Researcher: The target is an iron transporter from Pseudomonadota.

Target sequence: MVFSKYSSVATAAMAVVLLSGAATAGEIRIGDPVEKAGMKIAGVYLQAVLMDPENDICGPHTADIHLEADVHALKGNPNGLGKGEWVPYMNASYVLTKKGSDFKDAGPLVAMVANDGPHYGRNVKMAGPGTYHVVFTLQPPSANGMGHHVSKETGVAEWWAPITQEWDFDYVGSTGKKGGY

Starting binder: SSSLADLLARILQLLARDGDDDDDVELYLLLTEMNEALYGNKDGASDDLRRIYADLMQMVQDAFRRRRRRRR

Backbone model:
């Protein structure tokens, strides 16, 4: 008589599945990130968020998304930023249009910080599901007064000219249930 | 060119009236057109116009911050 252990044999497989999706559920990529002027430039959106200051006209009760420009230095950034450093002090803005519609929206992307770090963002009311076109215009950090060294020993490259970056993307609609209020 | 002059004149008109959110949309649309005119053509723009554009972007950002504070 051999009463071997019926020890649960499911020990290894289950944890892996639970890790794969939860961290990305709120953010949706707007096209592929690009590399320009020593920076990685990305667009994303998620559900509209509550912010402080709360003086945006489009809070989460009237806005559909939180639109973000994520801008970080590449290795060897010529302006003295380290790899992966958030690019601060930019004056960033967007233009948003919808294909087959007269919908147009535009405004600033304001610097703010979330639990995953700083970004440039705005709560935006969309015109329903469909294909949208977004244009980001990025002014360099000198637009908000960031200086740079010009001495031979410690100098960095001149700031870049304003960058325009754009994508088409599909917006599938707001669920109204993610990201709170 | 007359298109830059027209853009500048309209932007200054909107800035002078201390408007609302609809004015902000129009301002950013016009500034995006001005950016393309100034930086989309390598031979076209003077350094003076580019400095004016930079100043206009700052003025529009400051106006936006002022309206945010008023809405608390």
């Amino acid at each position: 008589m051999v009463f071997s252990k019926y020890s649960s044999v499911a020990t290894a497989a289950m944890a892996v599945v639970l890790l794969s999706g939860a961290a990305t559920a709120g953010e949706i990529r707007i096209g592929d990130p690009v590399e320009k002027a020593g920076m990685k430039i990305a667009g994303v959106y998620l559900q509209a968020v509550l912010m402080d200051p709360e003086n945006d006209i489009c809070g989460p009760h009237t806005a559909d998304i939180h639109l973000e420009a994520d801008v970080h230095a590449l290795k060897g950034n010529p302006n003295g930023l380290g790899k992966g450093e958030w690019v601060p002090y930019m004056n960033a803005s967007y233009v948003l249009t919808k294909k087959g519609s007269d919908f147009k929206d535009a405004g600033p992307l304001v610097a703010m910080v979330a639990n995953d770090g700083p970004h440039y963002g705005r709560n935006v009311k969309m015109a329903g599901p469909g294909t949208y076109h977004v244009v980001f215009t990025l002014q360099p950090p000198s637009a908000n007064g960031m200086g740079h060294h010009v001495s031979k020993e410690t100098g960095v490259a001149e700031w870049w000219a304003p960058i325009t970056q754009e994508w088409d993307f599909d917006y599938v609609g707001s669920t109204g249930k993610k990201g709170g209020y | 060119s007359s298109s830059l002059a027209d853009l500048l004149a309209r932007i200054l008109q909107l800035l002078a009236r201390d408007g609302d959110d609809d004015d902000d949309v129009e301002l950013y649309l016009l500034l995006t057109e001005m950016n393309e005119a100034l930086y989309g053509n390598k031979d076209g723009a003077s350094d003076d116009l580019r400095r004016i554009y930079a100043d206009l972007m700052q003025m529009v950002q400051d106006a936006f911050r002022r309206r945010r504070r008023r809405r608390r």

Modeller: Every structure and binding outcome here is a prediction from a modelled interface, not a measurement.

Researcher: The first step is p.Asn35Tyr, in the binder's helix 2, where the asparagine hydrogen-bonds to target Thr164. How does it fare?

Modeller: It comes out far behind the starting design in the prediction. Tyrosine rests against target Pro162 and Thr164 without that hydrogen bond, and the ring may be too bulky here.

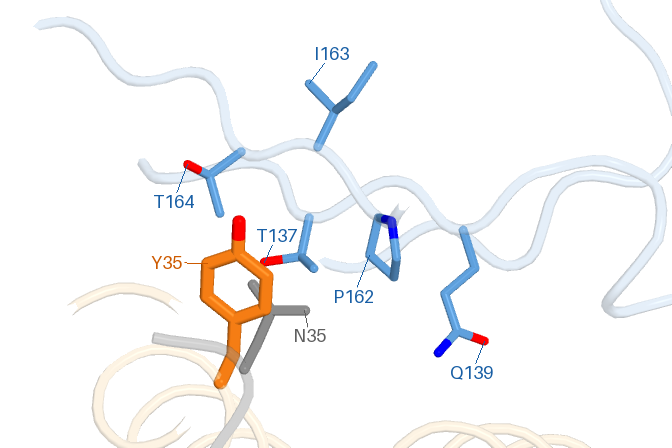
Close-up of p.Asn35Tyr near target Pro162 and Thr164, with the old side chain gray, the new one orange and target residues blue. These views use one predicted model apiece and draw its polar contacts as dashes; the text goes by what most predictions agree on, which may be fewer bonds.

Researcher: What about p.Tyr53Val in helix 3? The tyrosine only grazes target Thr137 and Gln139.

Modeller: It ranks far lower than the parent, our best design so far, and has no reliable pose. Such light contacts don't explain so large a loss.

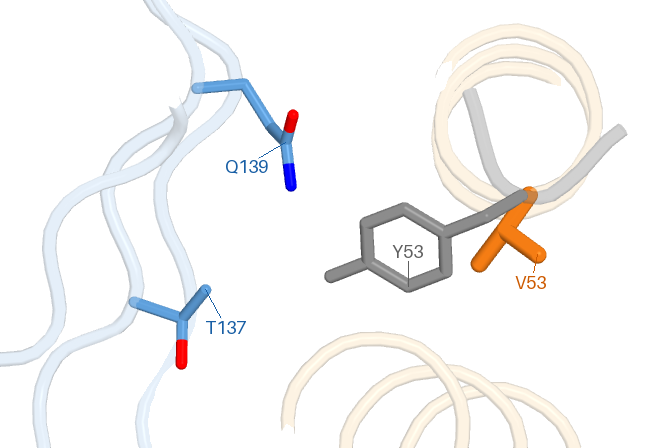
The p.Tyr53Val variant laid onto the parent's pose, beside target Thr137 and Gln139.

Researcher: Next, p.Asn35Ile comes with p.Arg68Glu. Asn35 has its bond to target Thr164, and Arg68, in helix 3, lies against target Asn55.

Modeller: The pair scores about level, so the parent stays. Ile35 meets target Thr137 and Thr164. Glu68 contacts target Asn55 and Asp56, hydrogen-bonds to the Asp56 backbone and forms a salt bridge with target Arg122. A gain at one site could hide a loss at the other.

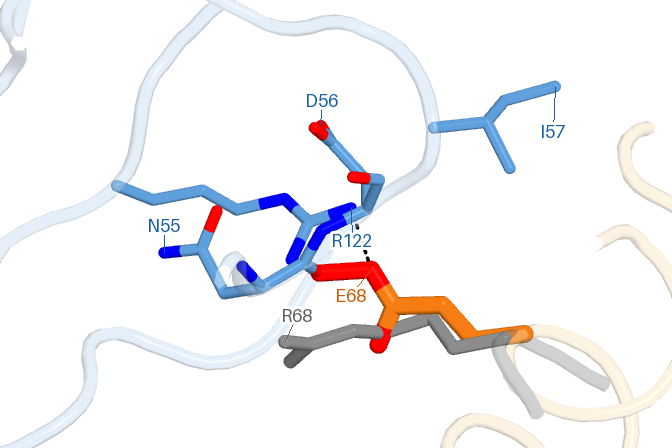
Close-up of p.Arg68Glu near target Asn55, Asp56 and Arg122, with the old binder laid onto the new pose.

Researcher: And p.Tyr39Ile? That helix 2 ring sits against Ala161 and Pro162 in a target loop.

Modeller: It is expected to be a much weaker binder. Isoleucine just brushes Pro162, though binder Gln61 gains contact with target Pro108. The short, branched side chain probably lacks the reach needed here.

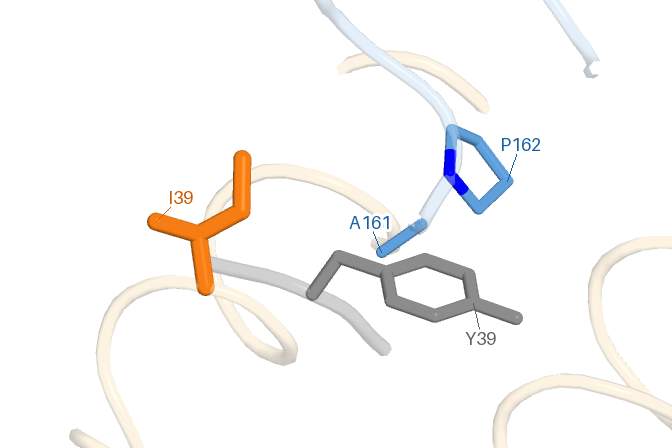
Close-up of p.Tyr39Ile beside target Ala161 and Pro162.

Researcher: What does p.Leu29Glu do, where the helix 2 leucine touches target Val95?

Modeller: It scores far below the parent. Yet glutamate keeps the Val95 contact and forms a salt bridge with target Lys104, while binder Glu36 and Gln61 also gain contacts. Those changes don't account for the drop.

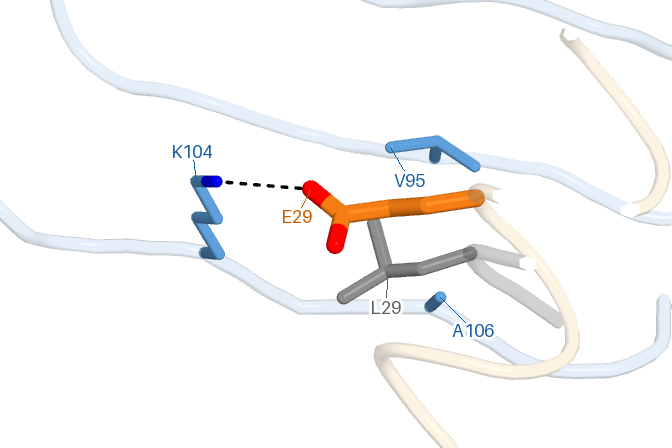
Close-up of p.Leu29Glu with target Val95 and Lys104.

Researcher: Then p.Tyr28Asp, also in helix 2. The tyrosine covers target Ser93, Ala106, Gly107 and Pro108.

Modeller: That ranks far lower, and the binder has no dependable placement. This patch of small residues probably suits a broad ring, which a short, charged aspartate cannot imitate.

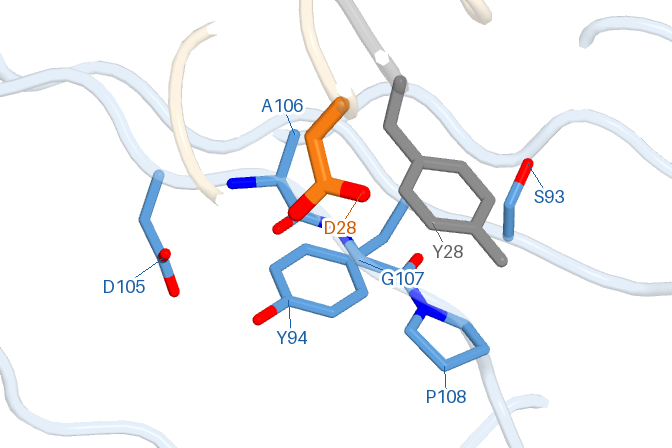
The p.Tyr28Asp variant laid onto the parent's pose, by target Ser93, Ala106, Gly107 and Pro108.

Researcher: How about p.Thr32Val? This helix 2 threonine contacts target Val95.

Modeller: It comes out ahead in the prediction and becomes the parent. Valine sits against target Val135. Binder Asn35, Met57 and Gln58 gain contacts with target Thr164, Thr137 and Asn91, respectively. Swapping a hydroxyl for a methyl keeps the shape and likely suits the nonpolar valines on these target strands.

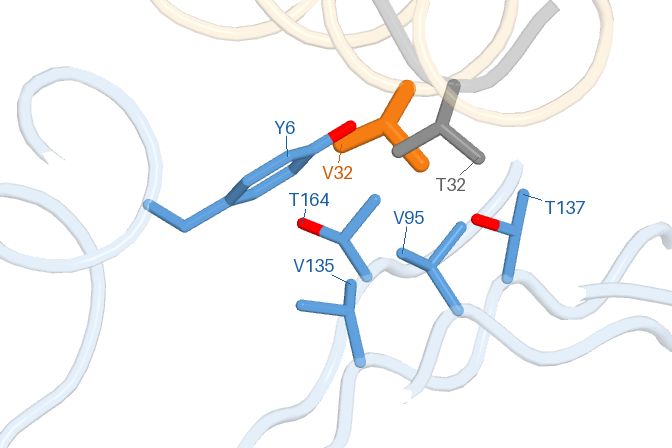
Close-up of p.Thr32Val among target Val95, Val135 and Thr137.

Researcher: Now p.Leu29Glu is combined with p.Tyr39Glu. The old residues touch target Val95 and the Ala161–Pro162 loop, respectively.

Modeller: Together they score above the parent, and both carry forward. Glu29 again meets target Val95 and Lys104. Glu39 lies along target Pro162, Ile163 and Thr164, hydrogen-bonds to Thr164's backbone and side chain, and forms a salt bridge with target Lys36. Binder Val32 and Asn35 now touch target Thr137, while the previous step's gains at Asn35, Met57 and Gln58 disappear.

Glu39's polar contacts may help, but neither replacement is tested alone on this parent, so the credit belongs to the pair.

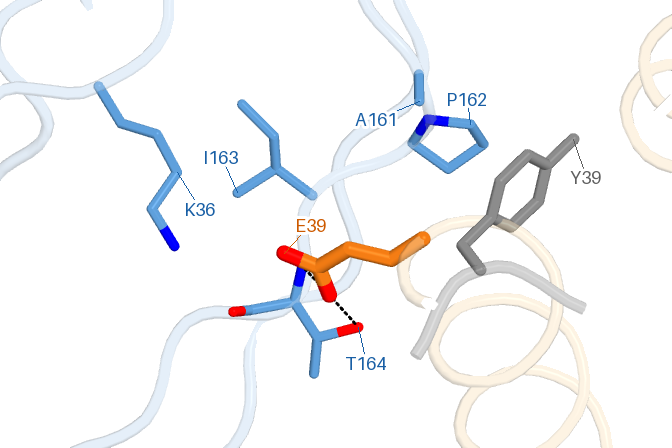
Close-up of p.Tyr39Glu with target Lys36, Pro162, Ile163 and Thr164.

Researcher: What of p.Glu36Gly with p.Leu38Phe, in helix 2? Glu36 touches target Thr164 near the like-charged target Glu166, and Leu38 touches target Pro162.

Modeller: They rank about even with the parent, which stays. Glycine hardly reaches Thr164, and phenylalanine keeps the Pro162 contact. Binder Lys42 takes over from Arg50 at target Ala161. Relief from charge repulsion may offset lost packing and glycine's poor fit in helices.

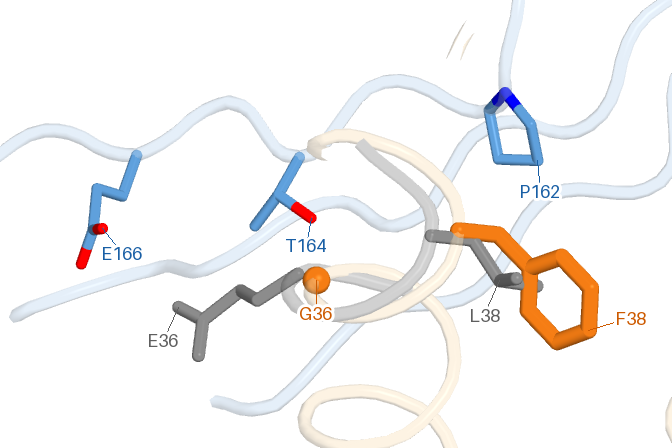
Close-up of p.Leu38Phe and p.Glu36Gly near target Pro162, Thr164 and Glu166.

Researcher: Take p.Tyr53His with p.Gln58Ser, in helix 3. Tyr53 now rests on target Gln139 and Pro162, and Gln58 skims target Asn91 and Asn144.

Modeller: The prediction puts this far behind, without a trustworthy pose. Losing Tyr53 is a plausible cause, given the valine result, but the serine could contribute.

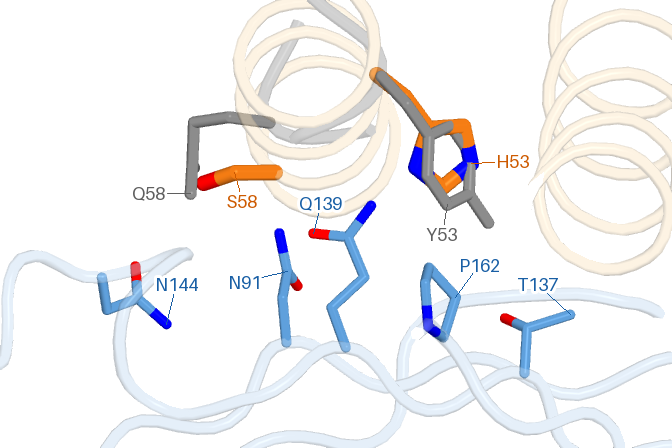
The variant with p.Tyr53His and p.Gln58Ser laid onto the parent's pose, near target Asn91, Gln139, Asn144 and Pro162.

Researcher: And p.Val32Lys, where valine nestles among target Val95, Val135 and Thr137?

Modeller: A much weaker binder is expected. Lysine touches the same residues, but the pose shifts. A long, charged side chain probably fits this largely nonpolar spot poorly.

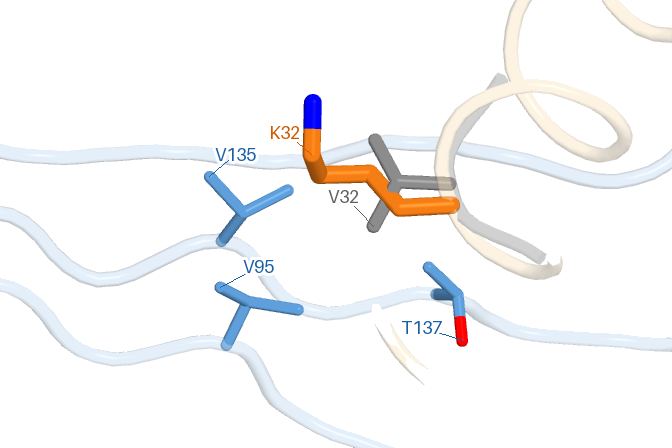
Close-up of p.Val32Lys with target Val95, Val135 and Thr137.

Researcher: Does p.Lys42Gln matter? This binder loop residue has no consistent target contact.

Modeller: It scores about the same and is not kept. Glutamine finds no lasting partner either, which likely explains the tie.

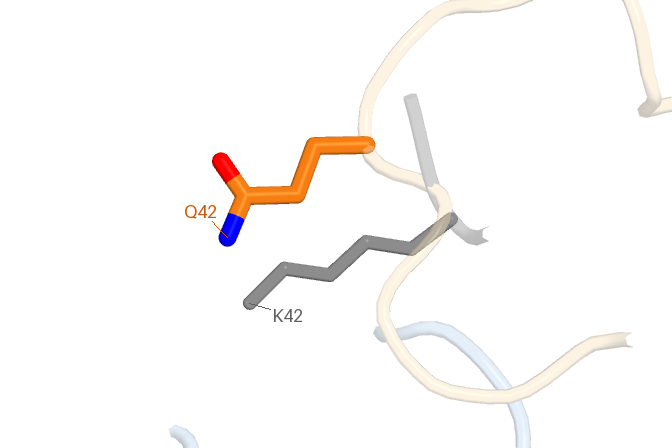
Close-up of p.Lys42Gln, with the old binder laid onto the new pose and no target residue near enough to draw.

Researcher: What about p.Gln58Arg, at the glutamine that skims target Asn91 and Asn144?

Modeller: The ranking is essentially unchanged, so Gln58 stays. Arginine hydrogen-bonds to the backbone of target Ala143, perhaps too exposed a bond to add much.

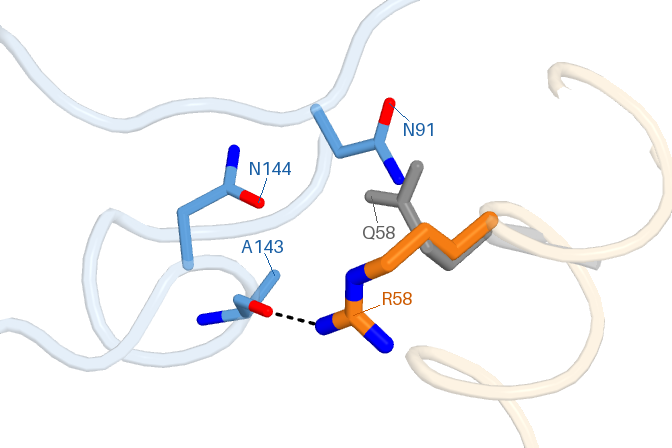
Close-up of p.Gln58Arg near target Asn91, Ala143 and Asn144.

Researcher: And p.Gln58Asn, starting from those same light contacts?

Modeller: It ranks lower than the parent. Asparagine hydrogen-bonds to target Asn91, but binder Arg68 loses a salt bridge with target Asp56. The shorter side chain may pull helix 3 out of place, or favor a helix less than glutamine and arginine do.

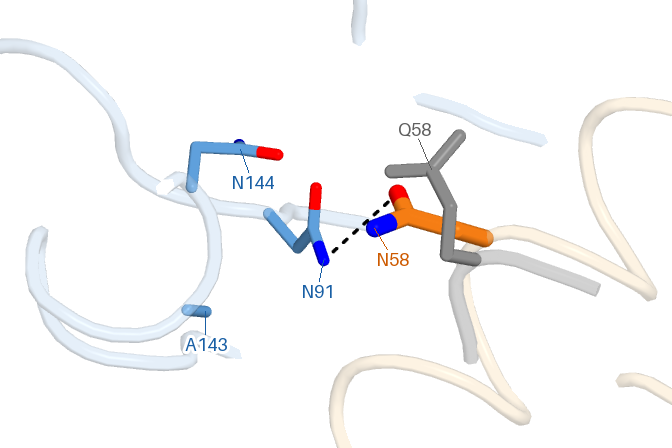
Close-up of p.Gln58Asn near target Asn91, Ala143 and Asn144.

Researcher: How does p.Met57His do? This helix 3 methionine spans target Asn91, Ala92, Ser93 and Gln139.

Modeller: It scores above the parent and is kept. Histidine touches only Asn91 and Ala92. A compact, polar ring may suit this fairly polar strand surface, though the contacts alone don't explain the gain.

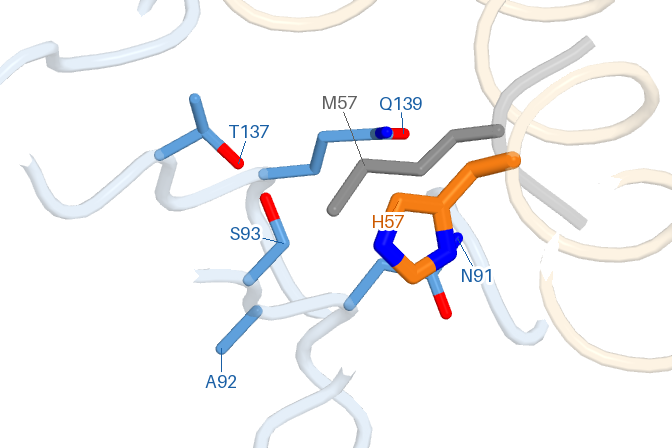
Close-up of p.Met57His with target Asn91, Ala92, Ser93 and Gln139.

Researcher: Which design is best overall?

Modeller: That one, carrying p.Leu29Glu, p.Thr32Val, p.Tyr39Glu and p.Met57His. It ranks far higher than the start, with a confidently predicted interface.

Final binder: SSSLADLLARILQLLARDGDDDDDVELYELLVEMNEALEGNKDGASDDLRRIYADLHQMVQDAFRRRRRRRR

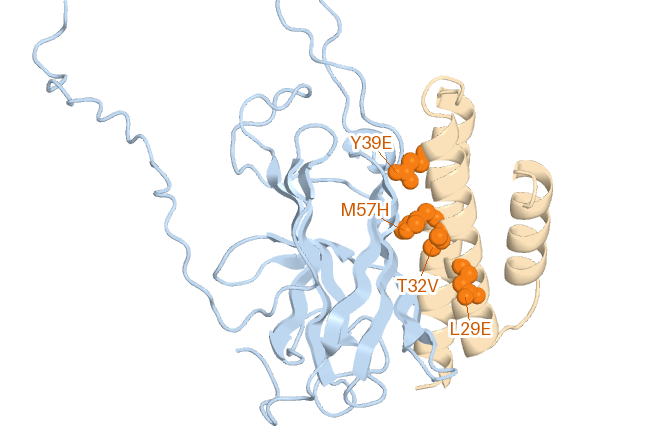
The whole final complex, with the target pale blue, the binder pale orange and side chains that differ from the start as orange spheres.

Researcher: What does this target want from a binder?

Modeller: The predictions favor helices 2 and 3 lying across the target's strands and neighboring loop. On helix 2, they favor Tyr28 over target Ala106 to Pro108, a small nonpolar residue at 32 against target Val135 and Thr137, and a modest side chain such as Asn35 near target Thr164. Glutamates at 29 and 39, facing target Lys104 and Thr164, are supported only as a pair alongside Val32.

On helix 3, they favor Tyr53 against target Gln139 and Pro162, His57 by target Asn91, and a long polar residue at 58.

They disfavor shrinking Tyr28 or Tyr53, and putting lysine at 32, tyrosine at 35, isoleucine at 39 or asparagine at 58. A new salt bridge or hydrogen bond does not by itself ensure stronger predicted binding.